Student: I have two sequences to work from.
Target, a bacterial acyl carrier protein: MENQEVFDKVVEILKPFAKNEEALGSISLDTSLQKDLEVNSARLVDIVLEIEDNFDIEVSDDDADQVSTVGDAVKLIVAATA
Starting binder, an antibody Fv with a heavy and a light chain: VH: QVQLQESGPGLVKPSETLSLTCTVSGGSISSEDNYWGWIRQPPGKGLEWIGSIDYSGLTFYNPSLKSRVTISVDTSKNQFSLKMNSMTAADTAVYYCARLGLVKIKNSSRRWAYVLDYWGQGTLVTVSS VL: QSALTQPPSVSGAPGQRVAISCTGSSANVKKLKHVHWYQQLPRTAPKLLIYGNTNRPSGVPDRFSGSQSGTSASLVITGLQPEDEADYFCQSGEGPGSAYVFGTGTKVTVL

The two are predicted to dock like this:
């Protein structure tokens, strides 16, 4: 899948979980899930499940633990869908 | 033991709004691990997920229904609710509330899933003039 | 929205084996990861029967088993009993915001 297409879908997945509306408005590959979007760490399981459902992939716990920014998620998904 | 019970009117006029409430007992809506969902089943037909909500009000909807559905939660009453606008005869169905419990799927590695593990008994809603 | 396809009905005599297939549409053919199964006895709510393809919740007899291969999943009932006469639904979707896709339903009749 194209990097921009993956990014747009990741943003849509993250929207319900993000508490920081201003950071959503300026979201980029460098945006931190927890620090910038203020995603609760308990929600990371939910986000991984949504990613798996929307991209039809499997994400290991080790891979999920390496995701801290939007860009990390995009890289993971692009690699898994290649 | 978690139990769920639907309440609300059994008859709704066309174009009006359905309003249903689910009361949870034997467990708490405030649990961070659960979502609470609405599912409907037209008579003699299959199941359709309407939407889900968690303790904090985080809500997800079936895209085909999203424009006319609102789900809300009241943790102080241990209840969650469904409103569905612009009802038509096609919306006649048994409406269920249910829990989406987070479970670990053992045979596939360290995988997780939400499953509908507790259901209310359902309430028939008929849309008729 | 694509439904998962199930046969409308299957039947068997007591003690026999019946199998119910659950197959993704062309859009979902390659993507059945975890399938859950629900039993709905006449005039009752559905009840979780199998989750994550193969797992039985406490209280579900071992004559119910599930499997998944590629684009389809299967529920098998061995030693069919009269009380197994019910509707059976498969379901995919694992996250809280994914539209839960249910199968079209299969009526099991015990002869």
């Amino acid at each position: 899948m194209e990097n921009q297409e993956v990014f747009d879908k990741v943003v849509e997945i993250l929207k319900p979980f993000a508490k920081n509306e201003e950071a959503l408005g300026s979201i980029s590959l460098d945006t931190s899930l927890q620090k910038d979007l203020e995603v609760n760490s308990a929600r990371l399981v939910d986000i991984v499940l949504e990613i798996e459902d929307n991209f039809d992939i499997e994400v290991s716990d080790d891979d999920a633990d390496q995701v801290s920014t939007v860009g990390d998620a995009v890289k993971l998904i692009v690699a898994a869908t290649a | 033991q978690v139990q769920l019970q639907e309440s609300g009117p059994g008859l709704v006029k066309p174009s009006e709004t359905l309003s249903l409430t689910c009361t949870v007992s034997g467990g708490s809506i405030s649990s961070e691990d659960n979502y609470w969902g609405w599912i409907r089943q037209p008579p003699g037909k299959g199941l359709e997920w309407i939407g889900s909500i968690d303790y904090s009000g985080l809500t997800f909807y079936n895209p085909s229904l999203k424009s006319r559905v609102t789900i809300s939660v009241d943790t102080s009453k241990n209840q969650f609710s469904l409103k569905m606008n612009s009802m038509t005869a096609a919306d006649t169905a048994v409406y269920y509330c249910a829990r989406l419990g987070l479970v670990k799927i053992k045979n596939s590695s360290r995988r997780w899933a939400y499953v509908l593990d507790y259901w209310g008994q359902g309430t028939l809603v008929t849309v008729s003039s | 929205q694509s439904a998962l396809t199930q046969p409308p009905s299957v039947s068997g005599a007591p003690g026999q084996r019946v199998a119910i297939s659950c197959t993704g549409s062309s859009a979902n053919v390659k993507k059945l990861k975890h399938v859950h199964w629900y039993q709905q006895l006449p005039r009752t709510a559905p009840k979780l029967l199998i989750y994550g393809n193969t797992n039985r919740p406490s209280g579900v007899p071992d004559r119910f088993s599930g499997s998944q291969s590629g684009t389809s999943a299967s529920l098998v009932i061995t030693g069919l009993q009269p009380e197994d006469e019910a509707d059976y639904f498969c379901q995919s979707g694992e996250g809280p915001g994914s539209a839960y896709v249910f199968g079209t339903g299969t009526k099991v009749t015990v002869l």
Where does the binder sit on the target?

Tutor: On a face built from helix and loop residues, running from P16 and F17 through R43, V45, D46, L49 and E50 to the loop around D56 to V59. Acyl carrier proteins carry growing fatty acid chains, and this one is strongly acidic here, with small greasy patches and a basic spot at R43. I say "heavy" or "light" for every binder residue, so a bare name like D46 is always the target's. Numbering simply counts along each chain.

Student: Which binder residues make the contacts at the start?

Tutor: In CDR-H1, heavy Y35 hydrogen-bonds to D46 and lies against it. In CDR-H2, heavy D54 pairs with R43, while heavy L58 and heavy F60 cover P16 and F17. In CDR-H3, heavy R111 forms a salt bridge with E52, heavy W112 rests on V45, and heavy Y114 reaches D46 and L49. Light CDR-L3, residues 94 to 98, runs along D46, E50 and D53, largely through backbone hydrogen bonds. Keep in mind that nobody has measured binding here: the structures and the rankings are both a prediction model's output.

Student: The first round tries heavy W112Y, in CDR-H3. Does a smaller aromatic ring do the same job?

Tutor: It ranks level with the starting design, which stays the current lead. Heavy W112 lies against V45, and so does heavy Y112. Light S98 loses a hydrogen bond to E50, at no visible cost. Probably either aromatic ring gives V45 enough greasy surface.

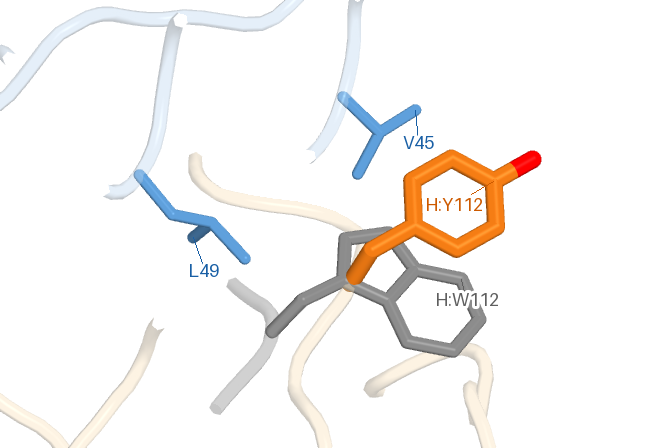
Heavy W112Y, with the old side chain in gray, the new one in orange, and target residues V45 and L49 in blue. The close-ups each come from a single predicted structure, whose polar contacts are dashed; the text follows the consensus of the predictions, so the two can differ.

Student: Next is heavy L58I in CDR-H2, over P16 and F17. Both side chains are greasy and equal in size, so does the shape matter?

Tutor: This variant ranks higher and becomes the current lead. Heavy L58 touches P16 and F17; heavy I58 keeps both and adds contact with R43. The likely reason is shape: isoleucine branches closer to the backbone, which may suit this small patch better.

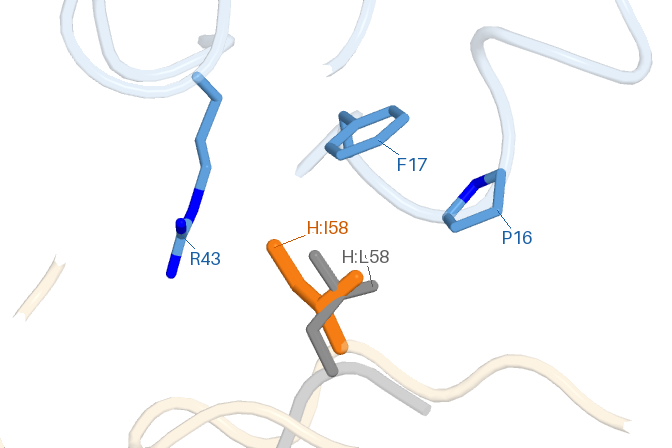
Heavy L58I beside target residues P16, F17 and R43.

Student: Now light K33N, in CDR-L1. The lysine has a salt bridge with D53, and asparagine has no charge. What happens?

Tutor: Almost nothing: by the score it is neither superior nor inferior, and the current lead stays. Light N33 only grazes E52, D56 and I57, so the salt bridge is gone, though heavy Y35 picks up a hydrogen bond to R43. Perhaps that charge pair contributes little to begin with.

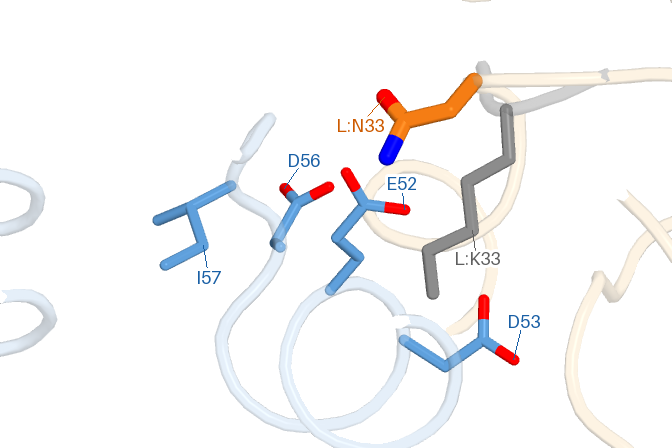
Light K33N beside target residues E52, D53, D56 and I57.

Student: This round joins heavy F60Y + light G95F. One puts a hydroxyl on a ring facing P16 and F17; the other puts a large ring where glycine gives D53 a backbone hydrogen bond.

Tutor: The pair is predicted to bind more weakly, so it is dropped. Heavy Y60 keeps P16 but trades F17 for E50. Light F95 keeps the backbone bond and spreads over D46, L49 and E50, yet light P96 loses its contacts with D46 and E50, and heavy I58 loses R43. The new ring may be crowding its neighbors, but the round can't say which mutation does the harm.

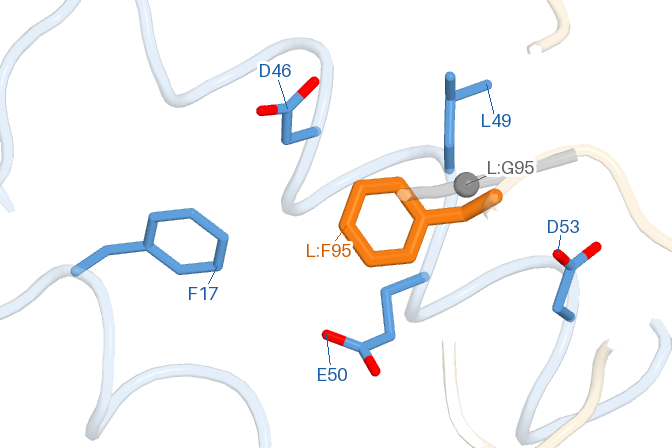
Light G95F beside target residues F17, D46, L49, E50 and D53.

Student: Then heavy Y35G + light P96S. Heavy Y35 holds D46, and light P96 touches D46 and E50. Can both shrink?

Tutor: The double mutant ranks far lower, and the current lead stands. The model no longer settles on a reliable placement, so there are no new contacts to read. Both mutations remove side-chain bulk that touches D46, which may be why, but their shares can't be separated here.

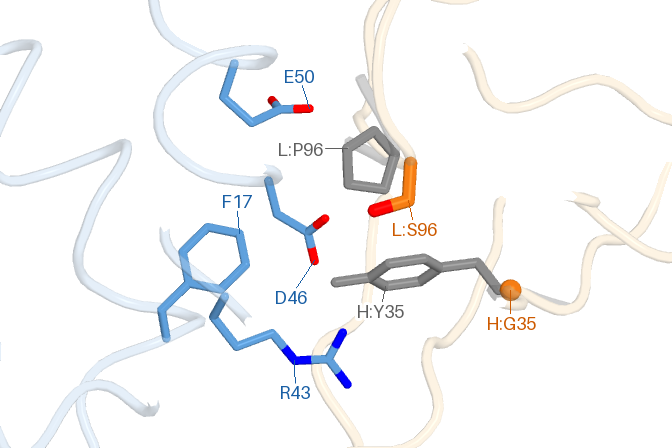
Light P96S and heavy Y35G, laid onto the earlier design's pose, with target residues F17, R43, D46 and E50.

Student: Back to CDR-H2 with heavy I58Y. Would a big aromatic ring cover more of the greasy patch?

Tutor: It does cover more, and it is still much less likely to bind, by the model. The isoleucine stays. Heavy Y58 keeps P16, F17 and R43 and adds K19, while light K33 gains a salt bridge with D56 and light K30 lets go of that residue. Extra contacts clearly don't guarantee a better rank; the ring is probably too large for this spot.

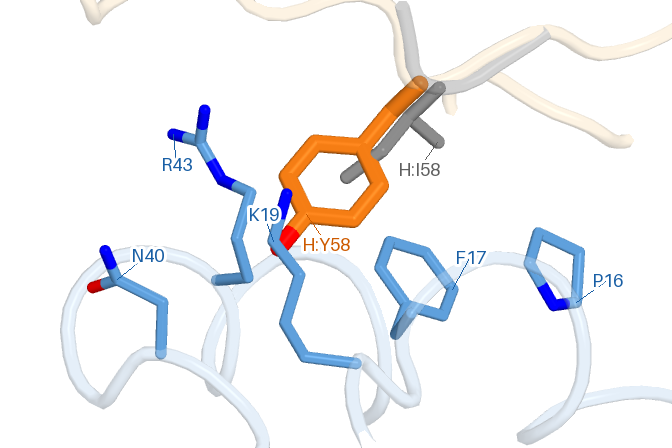
Heavy I58Y beside target residues P16, F17, K19, N40 and R43.

Student: What about going smaller, with heavy I58A + light G93S? Light G93 sits in CDR-L3, just within reach of D53.

Tutor: This one is inferior by the score, and neither mutation is kept. Heavy A58 loses F17 and R43 and only brushes P16, while light S93 touches D53 as lightly as the glycine does. Light K30 and light K33 gain hydrogen bonds to the backbone of D53 and I57. Lost greasy surface at heavy 58 is the natural suspect, though the pairing leaves that unproven.

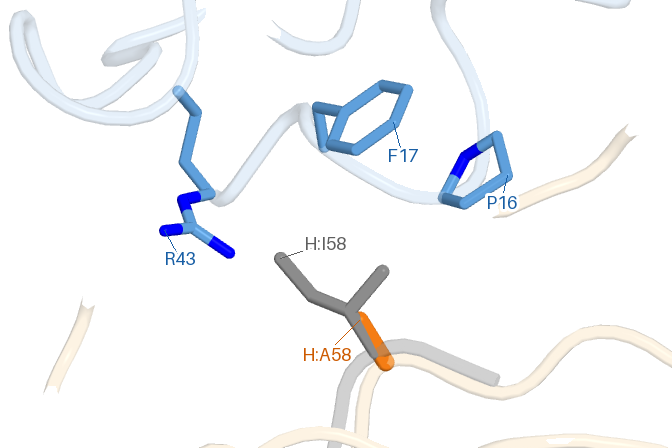
Heavy I58A beside target residues P16, F17 and R43.

Student: Heavy F60H comes alone. Histidine still has a ring, so can it stand in for phenylalanine over P16 and F17?

Tutor: Not well: it ranks lower, and heavy F60 remains. Heavy H60 still reaches P16 and F17, and the only listed loss is light K30's contact with D56. A plausible reason is polarity, since histidine is a poorer match than phenylalanine for a greasy patch.

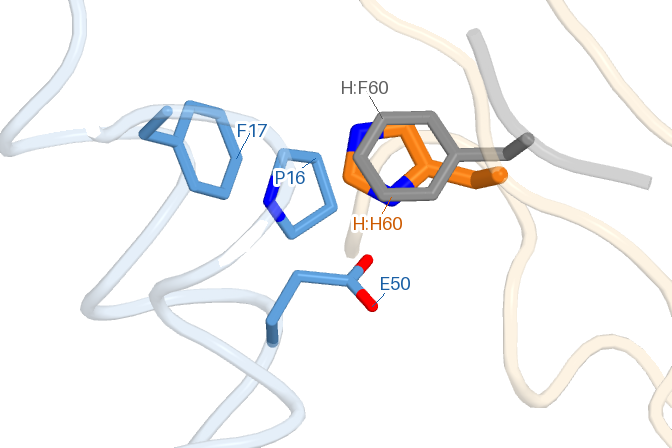
Heavy F60H beside target residues P16, F17 and E50.

Student: Next, heavy Y35F + light G95A. The first removes only a hydroxyl, and the second adds only a methyl group.

Tutor: Small as they are, together they are predicted to bind more weakly, and the lead is unchanged. Heavy F35 loses the hydrogen bond to D46 and hardly meets it. Light A95 gains L49 and E50 but gives up its backbone bond to D53, and light E94 and light S98 each lose a backbone bond too. Losing polar contacts with acidic residues probably hurts, whichever mutation starts it.

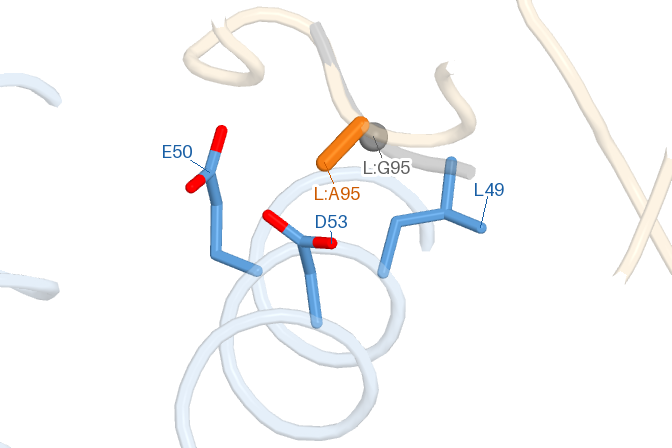
Light G95A beside target residues L49, E50 and D53.

Student: Here is heavy Y35P + light K33R. Does arginine make more of the acidic loop than lysine?

Tutor: It does, yet the double mutant ranks lower and is set aside. Light R33 swaps D53 for a salt bridge with D56, and also touches I57 and E58. Heavy P35, however, has no lasting contact with the target, so the link to D46 disappears. That loss may outweigh the arginine's gains, but the two aren't tested apart.

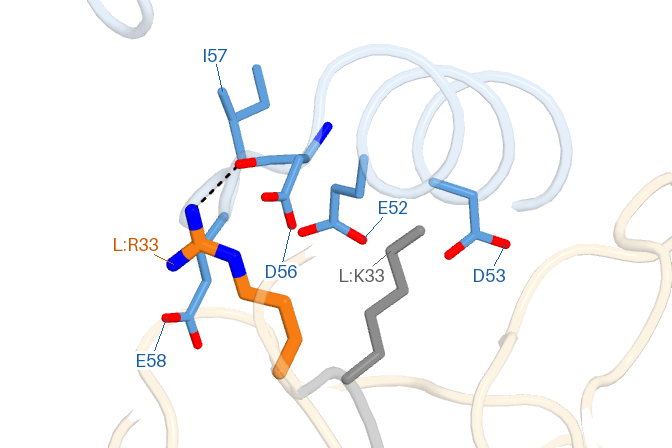
Light K33R beside target residues E52, D53, D56, I57 and E58.

Student: Light E94D shortens an acid in CDR-L3 that already sits near the target's own acids. Does that change anything?

Tutor: It is superior by the score and becomes the current lead. Light D94 keeps the backbone hydrogen bond to D53 that light E94 makes. Its negative charge still lies close to D53, which should be no help, so the contacts don't explain the gain.

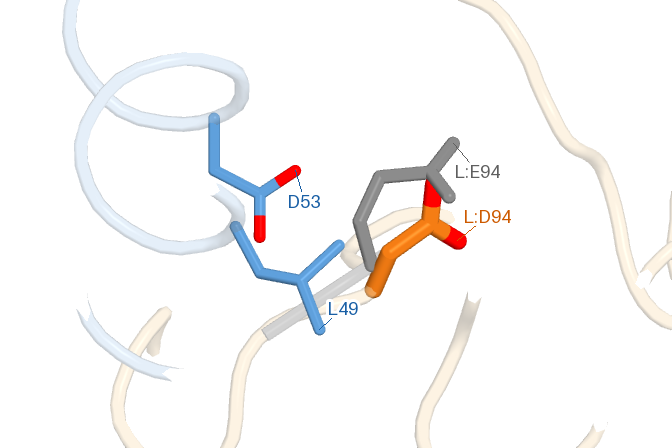
Light E94D beside target residues L49 and D53.

Student: With that in place, light G97S gives a side chain to a glycine that bonds to E50 through its backbone. Is a hydroxyl useful there?

Tutor: The new variant is as likely to bind as the lead, by the model, so the lead stays. Light S97 keeps the backbone bond and adds a side-chain one to E50, but light S98 loses its own side-chain bond to E50, and heavy R111 loses its salt bridge with E52. Heavy L102 gains V45. The gains and losses may simply cancel.

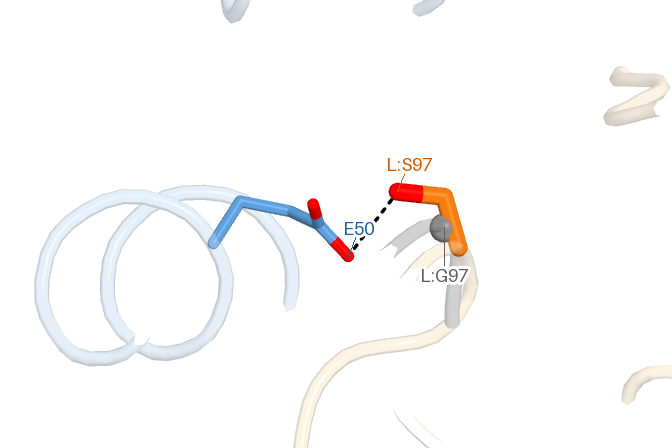
Light G97S beside target residue E50.

Student: Heavy Y35D, on its own this time, puts an acid opposite D46. How does it do?

Tutor: It ranks far lower, and the tyrosine stays. The model finds no placement it trusts, so the new contacts can't be read. The likely problem is charge: aspartate and D46 are both negative and should repel, and the tyrosine ring is gone as well.

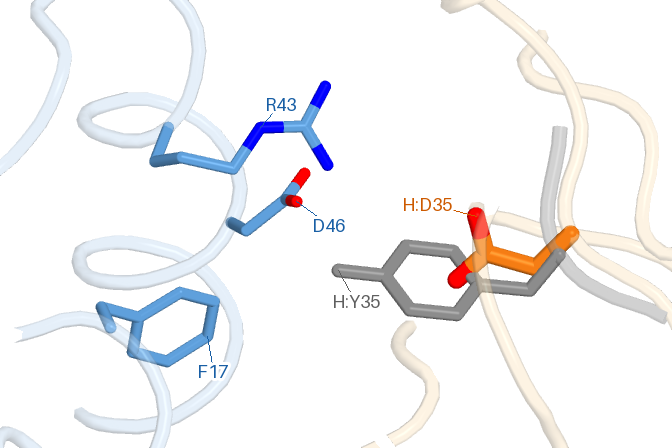
Heavy Y35D, laid onto the earlier design's pose, with target residues F17, R43 and D46.

Student: Light P96R does the opposite, aiming a positive charge at E50. Should that pay off?

Tutor: It is predicted to bind much more weakly, despite forming that salt bridge. The proline is kept. Light R96 touches D46, E50 and F17, but heavy Y35 loses its contact against D46, heavy I58 loses R43, and light S98 loses a hydrogen bond to E50. A long, charged side chain may disturb its neighbors more than the salt bridge repays.

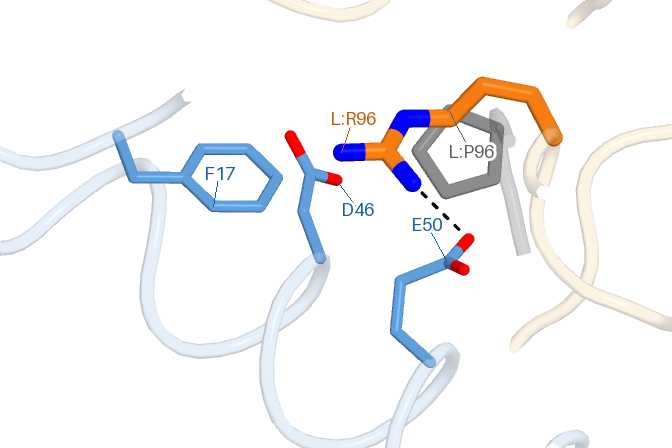
Light P96R beside target residues F17, D46 and E50.

Student: Now light K33H + light G93K. In the current lead, light K33 only skims D56. Do these two grip the acids better?

Tutor: They touch more, but the rank doesn't move, so neither is adopted. Light H33 lies against D56 and light K93 against D53. Contacts at this acidic edge may be worth little, though one mutation could also be hiding the other's effect.

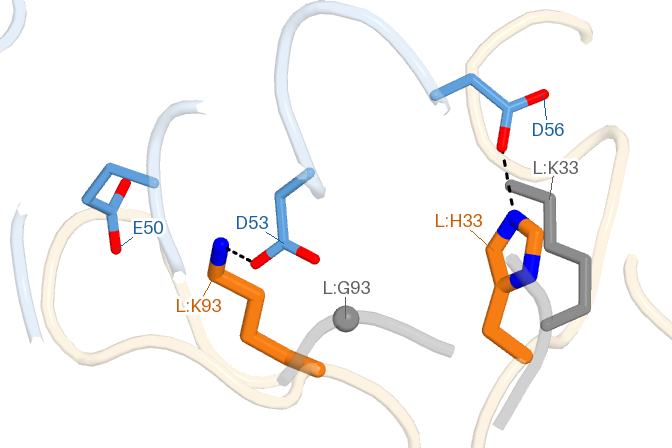
Light K33H and light G93K beside target residues E50, D53 and D56.

Student: This round takes heavy K104E + heavy W112R, both in CDR-H3. One residue is away from the target, and the other leaves V45 for a charged side chain. What does the model make of it?

Tutor: The pair ranks higher and becomes the current lead. Heavy 104 has no lasting contact before or after, and heavy R112 meets V45 and L49 only lightly, where the tryptophan rests on V45. The contacts don't account for the gain, and neither mutation is tested alone, so the credit stays shared.

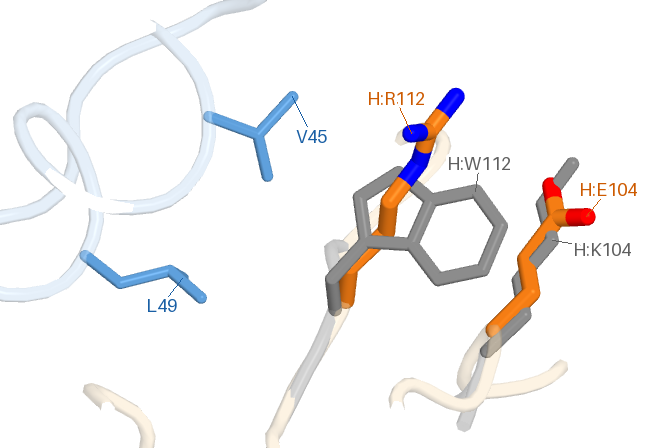
Heavy W112R and heavy K104E beside target residues V45 and L49.

Student: Where does that leave the design?

Tutor: That lead is the best of all the rounds. It carries heavy L58I, light E94D and heavy K104E + W112R, and it ranks far higher than the start, with an interface the model predicts confidently. Heavy R111 now pairs with both E52 and E58.
Final design, heavy and light chains: VH: QVQLQESGPGLVKPSETLSLTCTVSGGSISSEDNYWGWIRQPPGKGLEWIGSIDYSGITFYNPSLKSRVTISVDTSKNQFSLKMNSMTAADTAVYYCARLGLVEIKNSSRRRAYVLDYWGQGTLVTVSS VL: QSALTQPPSVSGAPGQRVAISCTGSSANVKKLKHVHWYQQLPRTAPKLLIYGNTNRPSGVPDRFSGSQSGTSASLVITGLQPEDEADYFCQSGDGPGSAYVFGTGTKVTVL

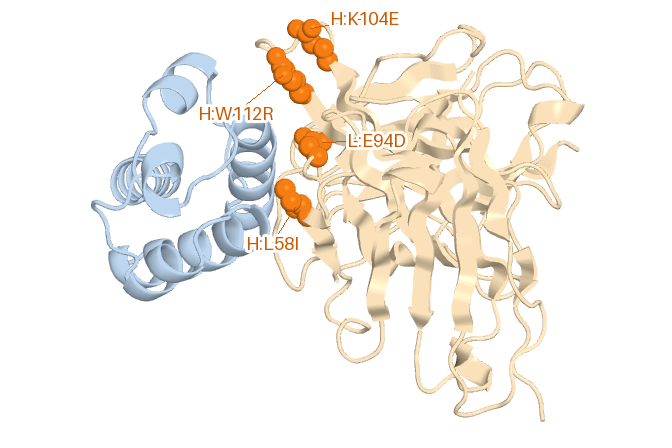
The whole final complex, with the target in pale blue, the binder in pale orange, and the side chains that differ from the start as orange spheres.

Student: So what does this target want from a binder?

Tutor: The predictions favor a tyrosine at heavy 35, against D46. Aspartate alone does far worse there, and glycine, phenylalanine and proline all appear in pairs that rank lower. Over P16 and F17, they favor a mid-sized, branched greasy side chain at heavy 58: isoleucine beats leucine, tyrosine is far worse, and alanine falls short in a pair. At heavy 60 they favor phenylalanine over histidine, and probably over tyrosine, which is tried only in company.

On the light chain, keep the compact proline at 96. Arginine is far worse, and serine fails alongside heavy Y35G. Glycine at 95 looks preferable too, but both of its replacements come in pairs. Aspartate at light 94 is favored for reasons the contacts don't show.

Other places are forgiving: light 33 accepts asparagine, light 97 accepts serine, and heavy 112 doesn't need its tryptophan. Heavy D54 facing R43 and heavy R111 facing E52 and E58 make sense as opposite charges, but no round varies them.

What to avoid is an acid facing D46, a polar ring on the greasy patch, or a bulky side chain forced into a tight spot. Be wary, too, of adding positive charge just because the target is acidic: light P96R gains a salt bridge and still ranks far lower. A new contact helps only if the neighboring ones survive, and even then the model may not reward it.